Variants of a minibinder against Rickettsia conorii SecB

The target was the protein-export protein SecB from Rickettsia conorii: MSTINTDTNETMPHISVNAQYIKDLSLENPSAPSSLAALDQRPQIDLSLDINITNLSEENFYEVELNIEAIARNEKYKLFQIELKYAGVFNLINIDSEQHPVLLSVHCPAMIFPFARKIIASCTQDAGFQPLMIDPIDFGALYHKKMSEHQN

The starting minibinder had this sequence: GISARDRALALLYQEILAMFWRAIDPVEDKALKRVLLNAFKITLEAVKADYKASVDDPNAVMKGTVEEDEDGNATLTLGLSGDPELEATYFMPN

Here is the predicted structure of the unmutated complex.
């Protein structure tokens, strides 16, 4: 029975997630308490997401950061504004460098997105609102769209 | 039964996991595809644990397994205990 042998073969490709953390979390609840009495309308949500990738001092170590912003409004109030910067540190071991951009832009974000989404849902619920459940993000489609826009 | 809230959370986690699964499918390097499949399995178990910590109902358990056949093809099965309508199956060829 052989499952994992991390000590004997440094040629095997591997992705290690060494840390995950909140870099920044901010919530504005500017119209409370009045806004909490007027929650009979479904809010309009303006959502943005950005991915920042930073090379760290050790080779093949990267920080992948999801920067998520959401603003909720109804006809009467700005209900909340939330910003989350959620990141993970990834070590890409024995992986050809030509594969690094897609891994860091697609698969690494996909690995940490569930937890970023939970933080936002929990924080907006603690603010007195129905938890904001961010829809799934197709990081593959986002990456390919950006690559076609930067063909040089 | 399982509350509407807890059921909706399970569905949303399943959709996120399905999106990650589909991002692995076009990877042509078989060794890299295996690495990503292993990363997916770790993420799957972490999501299942997070779901359990997020729901009040002790009977609300997210199910998820990855099975591989002799040719290296993989099948993801997702579900929610006590709700057969949330079962979903996804395939990944080697």
């Amino acid at each position: 029975m052989s499952t994992i042998n991390t000590d004997t073969n440094e040629t095997m490709p591997h992705i290690s997630v060494n840390a995950q953390y909140i870099k920044d979390l901010s919530l504005e609840n500017p119209s409370a308490p009045s806004s909490l009495a007027a929650l009979d309308q479904r809010p309009q949500i303006d959502l943005s997401l950005d991915i920042n990738i930073t090379n760290l001092s050790e080779e093949n170590f990267y920080e992948v950061e999801l920067n998520i912003e959401a603003i909720a409004r109804n006809e009467k109030y700005k209900l909340f504004q939330i910003e989350l910067k959620y990141a993970g540190v990834f070590n890409l071991i024995n992986i050809d460098s030509e594969q690094h951009p897609v891994l860091l832009s697609v698969h690494c974000p996909a690995m940490i997105f569930p937890f970023a989404r939970k933080i936002i849902a929990s924080c907006t619920q603690d603010a007195g609102f129905q938890p904001l459940m961010i829809d799934p993000i197709d990081f593959g489609a986002l990456y390919h769209k950006k690559m076609s826009e930067h063909q040089n | 039964g399982i509350s509407a809230r807890d059921r909706a959370l399970a569905l949303l986690y399943q959709e996120i996991l399905a999106m990650f699964w589909r991002a692995i499918d076009p990877v042509e390097d078989k060794a890299l595809k295996r690495v990503l499949l292993n990363a997916f399995k770790i993420t799957l178990e972490a999501v299942k644990a997070d779901y359990k910590a997020s729901v009040d109902d002790p009977n609300a358990v997210m199910k998820g397994t990855v099975e591989e056949d002799e040719d290296g093809n993989a099948t993801l099965t997702l579900g929610l205990s006590g709700d057969p309508e949330l079962e979903a199956t996804y395939f990944m060829p080697n």

All structures here were predicted, and every outcome was computed from them rather than measured.

1. The first edit was A23→S in the binder's first helix, where alanine made a backbone hydrogen bond to target H107. It was predicted to be highly advantageous, and this design became the parent. Serine kept that bond, so its own contacts did not explain the gain. Elsewhere, binder Y13 gained a hydrogen bond to target R117 and binder F20 reached target H107, while binder L9, L32 and S54 lost contacts. A small shift in how the binder sat may have been responsible.

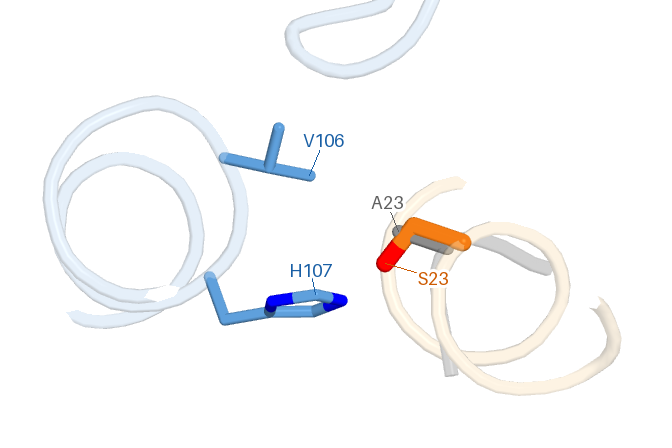
Binder edit A23→S near target V106 and H107, with the old side chain in gray, the new one in orange and target residues in blue. In every panel, a dashed line is a polar contact in that particular model; the text follows the consensus of the predictions, so the two can differ.

2. Binder V47, in the second helix, rested against target P114, and V47→F put an aromatic ring there. The variant scored far below the parent and was dropped. Its placement on the target was too uncertain to read contacts from, though the ring may simply have been too large for the space.

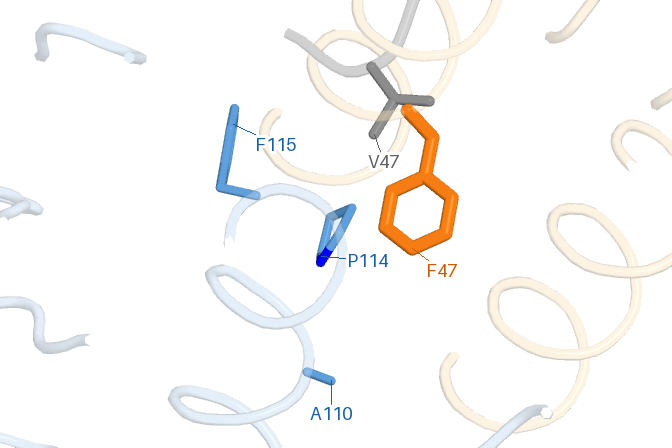
Binder edit V47→F beside target A110, P114 and F115.

3. A39→I enlarged a second-helix alanine that touched target M111. The edit was expected to reduce affinity sharply, so alanine stayed. Isoleucine still met target M111 and also reached target I15. Extra contact need not mean a better fit, and the branched side chain probably crowded a spot where the helix lay close to SecB.

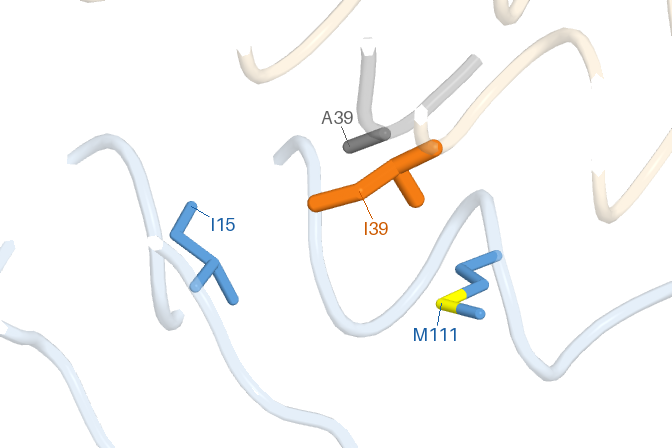
Binder edit A39→I with target I15 and M111.

4. In the first helix, Y13→H replaced a tyrosine that both lay against target R117 and hydrogen-bonded to it. This was predicted to be damaging and was not kept. Histidine preserved the hydrogen bond but lost the packing, while binder A31 and L32 picked up target P13 and I95, respectively. The surface of the larger ring may have mattered more than its polar group.

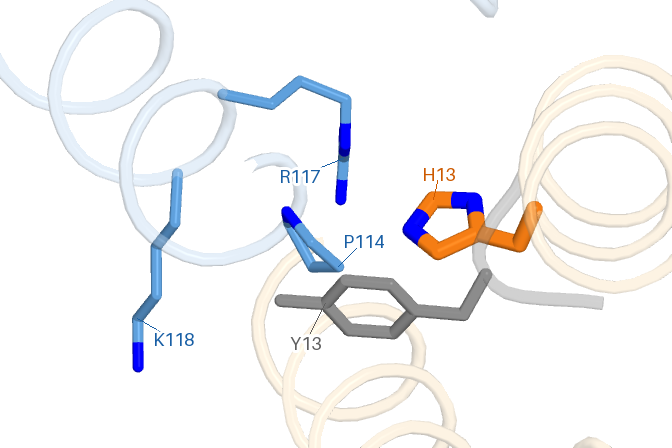
Binder edit Y13→H near target P114, R117 and K118.

5. I16→D put a negative charge in the first helix, where isoleucine touched target F113 and P136. The variant scored above the parent and replaced it. Aspartate formed a salt bridge with target R117 and sat against target P114. Binder Y13 traded its hydrogen bond to target R117 for contact with P114, binder E15 reached target P136, and binder V47 met target F115, although binder S23 lost its backbone bond. Pairing with the arginine's positive charge likely outweighed the loss of a hydrophobic side chain.

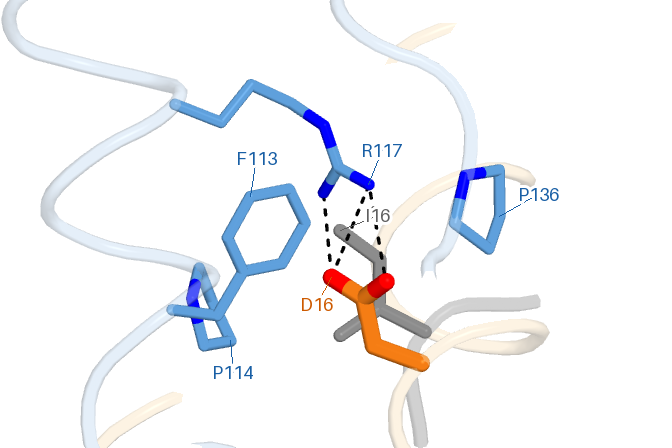
Binder edit I16→D among target F113, P114, R117 and P136.

6. The neighbouring binder residue, E15, leaned on target P136, and E15→D shortened it while keeping its charge. The edit was predicted to be tolerated, with no clear benefit, and the parent kept glutamate. Aspartate still reached the proline, suggesting that this contact did not need the longer side chain.

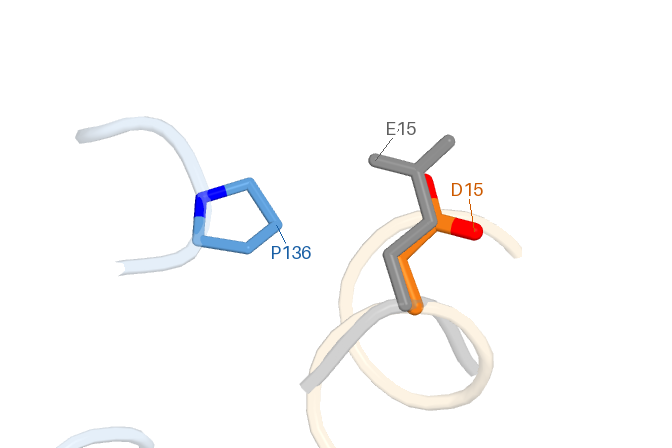
Binder edit E15→D next to target P136.

7. L12→V trimmed a first-helix leucine that touched target R117, M133 and P136. Predicted affinity was essentially unchanged, and the edit was not carried forward. Valine retained only the contact with R117, which suggested that leucine's reach to the other residues brought little net benefit.

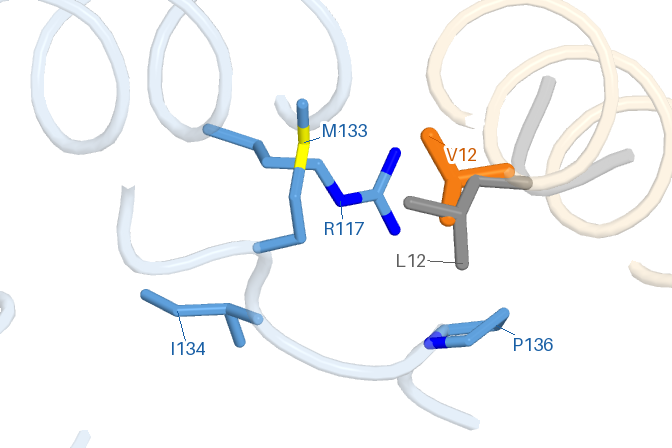
Binder edit L12→V with target R117, M133, I134 and P136.

8. With L12→I, the same leucine against target R117, M133 and P136 changed shape but not size. This variant scored about level with the parent, which stayed in place. Isoleucine held on to R117 and M133 but lost P136. The site appeared to make little distinction among these branched hydrophobic residues.

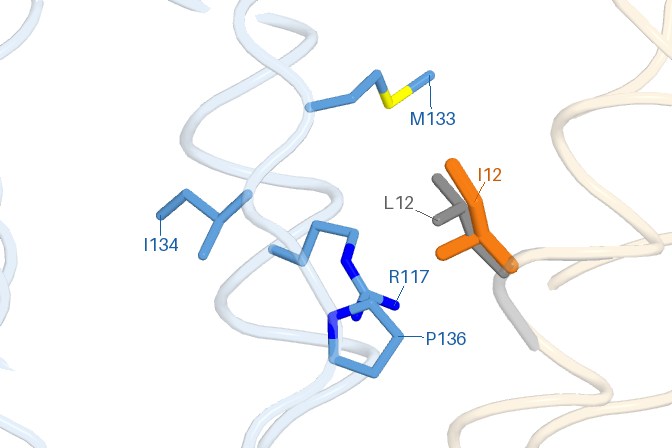
Binder edit L12→I beside target R117, M133, I134 and P136.

9. P84→D altered a binder loop residue that had no consistent contact with SecB. It was expected neither to help nor to hurt, and proline remained. Aspartate did not engage the target either, so the added charge and backbone freedom were probably too far from the interface to matter.

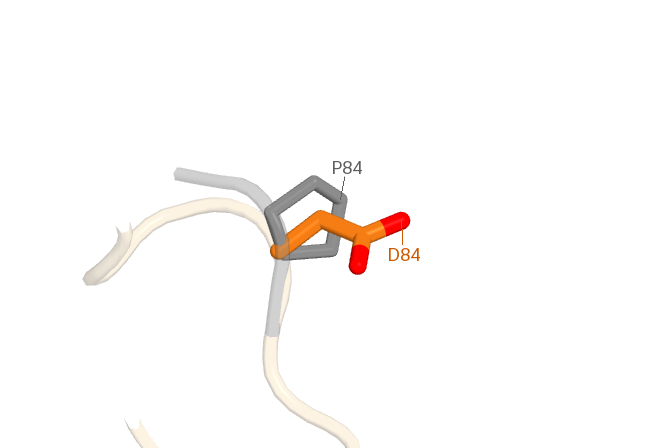
Binder edit P84→D, with no target residue near enough to be shown.

10. A39→Y placed a large aromatic side chain where the binder's alanine met target M111. The result fell below the parent and was set aside. Tyrosine reached target V17 and F90 as well as M111. Binder S23 regained its backbone bond to target H107, but binder V47 lost target F115. As with isoleucine at this position, the added bulk may have kept the second helix from settling closely.

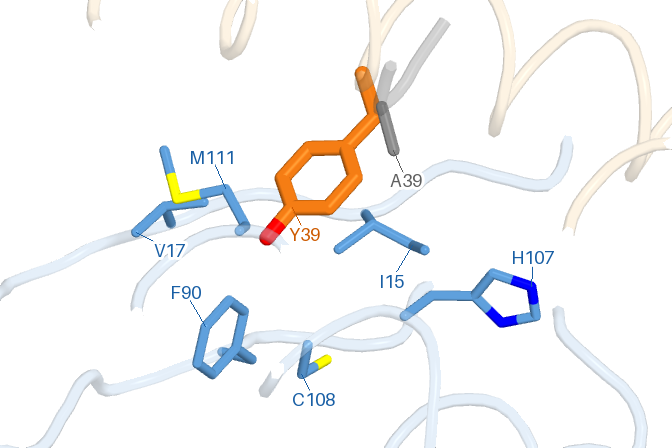
Binder edit A39→Y among target I15, V17, F90, H107, C108 and M111.

11. Y13→F removed the hydroxyl from the binder tyrosine, which in this parent lay against target P114. The edit was predicted to be tolerated but was not adopted. Phenylalanine made the same contact, consistent with the ring doing the useful work, as aromatic faces often pack well against proline.

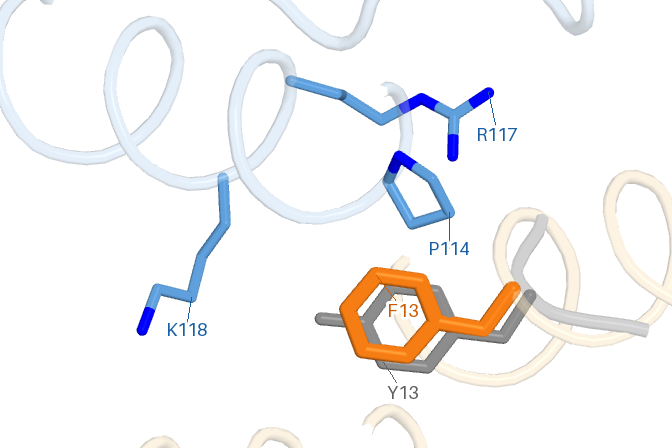
Binder edit Y13→F near target P114, R117 and K118.

12. L12→G removed the whole side chain that touched target R117, M133 and P136. This was expected to enhance affinity, and the variant became the parent. Glycine only grazed R117, but binder L9 and Y13 now met target K118, and binder D16 reached target F113. Binder D50 lost its packing against K118, and binder S54 its hydrogen bond to that lysine. Glycine usually destabilizes a helix, but here it may have let the first helix settle closer in a way that valine and isoleucine could not.

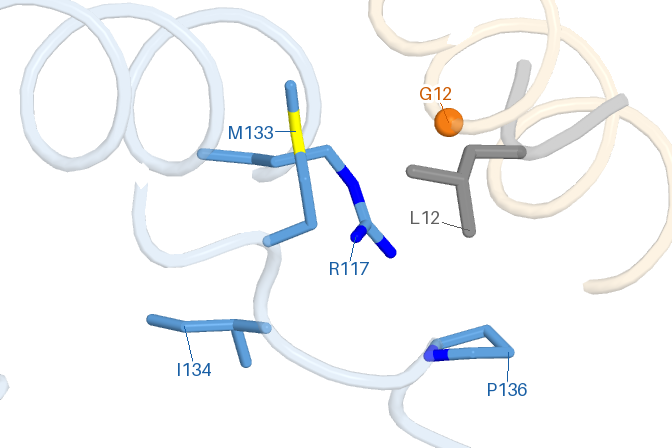
Binder edit L12→G with target R117, M133, I134 and P136.

13. Binder M19 lay along target P136, I137 and D138, and M19→E made this first-helix position acidic. The prediction was about the same as for the parent, so methionine was retained. Glutamate kept I137 and D138 but lost P136, and its charge sat near the like charge of D138. Solvent may have screened the repulsion.

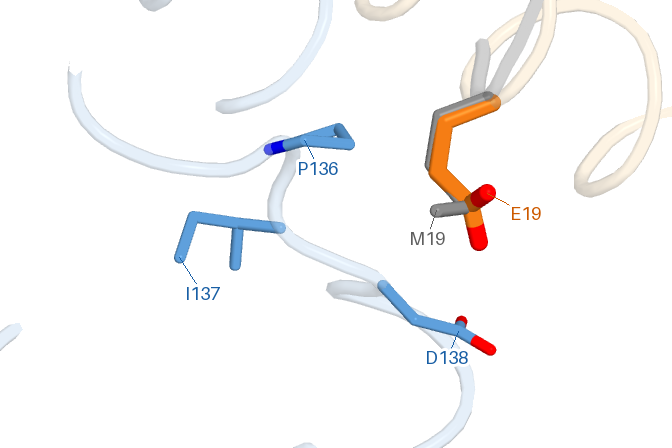
Binder edit M19→E alongside target P136, I137 and D138.

14. In the second helix, L36→F exchanged a leucine resting on target L103 and H107 for a larger, more rigid side chain. The edit was expected to hurt and was discarded. Phenylalanine touched the same residues, but contacts shifted elsewhere. Binder G12, I42 and S54 gained interactions, while binder R5, S23 and D29 lost hydrogen bonds to target Q125, H107 and Q99, respectively. Accommodating the ring probably nudged the binder into a less favorable position.

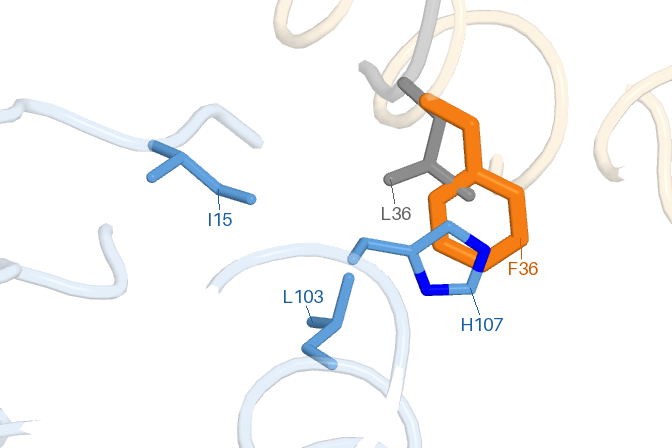
Binder edit L36→F near target I15, L103 and H107.

15. Y13→F was tried on the G12 parent, where the tyrosine touched both target P114 and K118. It again scored level with the parent, and tyrosine stayed. Phenylalanine preserved both contacts, and binder D50 regained its packing against target K118. The hydroxyl appeared dispensable in this setting too.

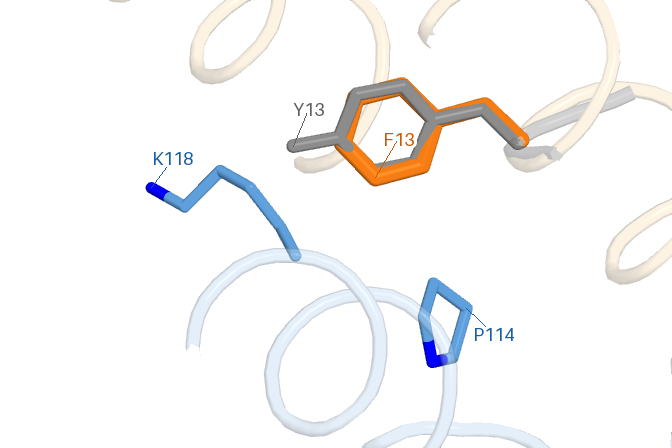
Binder edit Y13→F beside target P114 and K118.

16. D16→F replaced the binder aspartate that touched target F113 and P114 and formed a salt bridge with target R117. It was predicted to be severely damaging, and the parent stood. Phenylalanine spread across target F113, P114, R117, D135 and P136, but the salt bridge was gone, as were the hydrogen bonds from binder R5, S23 and D29. Since aspartate also outranked isoleucine here, charge pairing likely mattered more than hydrophobic coverage.

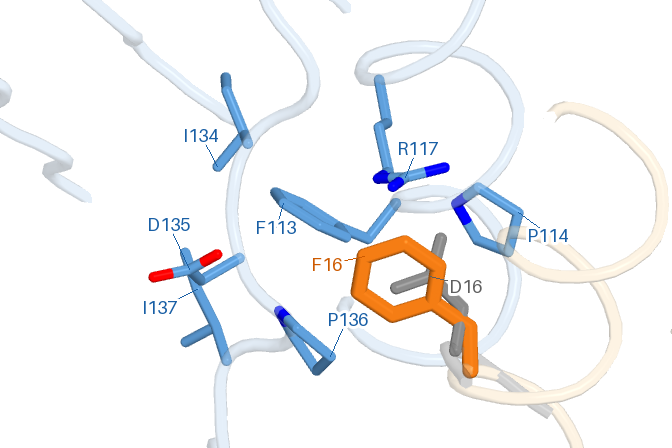
Binder edit D16→F among target F113, P114, R117, D135 and P136.

The best design of the series carried L12→G, I16→D and A23→S. It scored far above the start, and its interface was predicted with confidence.

Its sequence was: GISARDRALALGYQEDLAMFWRSIDPVEDKALKRVLLNAFKITLEAVKADYKASVDDPNAVMKGTVEEDEDGNATLTLGLSGDPELEATYFMPN

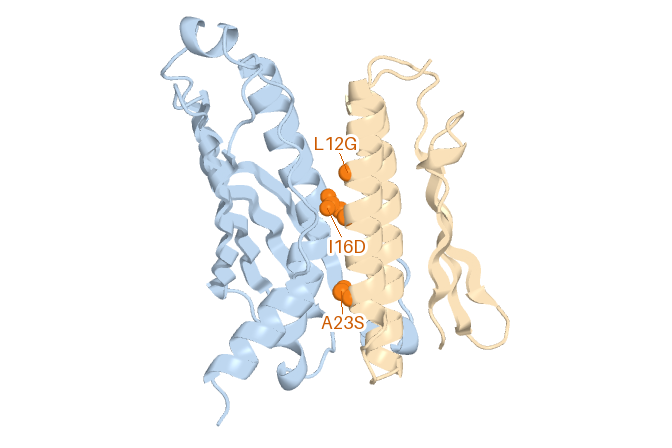
The whole final complex, with the target in pale blue, the binder in pale orange and the side chains that differ from the start as orange spheres.

The predictions favored two binder helices covering a largely hydrophobic surface of SecB, with acidic partners for its basic residues: binder D16 for target R117 and binder D50 for target K118. On the first helix, they preferred glycine at 12, aspartate at 16, serine at 23 beside target H107, and either tyrosine or phenylalanine at 13 against target P114. Binder F20 covered target H107, A110 and M111, though neither it nor D50 was varied. Binder positions 15 and 19 accepted the acidic replacements tried.

On the second helix, the predictions favored small or medium aliphatic side chains: L36 against target L103 and H107, A39 against target M111, and V47 against target P114 and F115. They argued against extra bulk at those positions, histidine at 13 and a hydrophobic residue at 16, even when the replacement touched more of the target.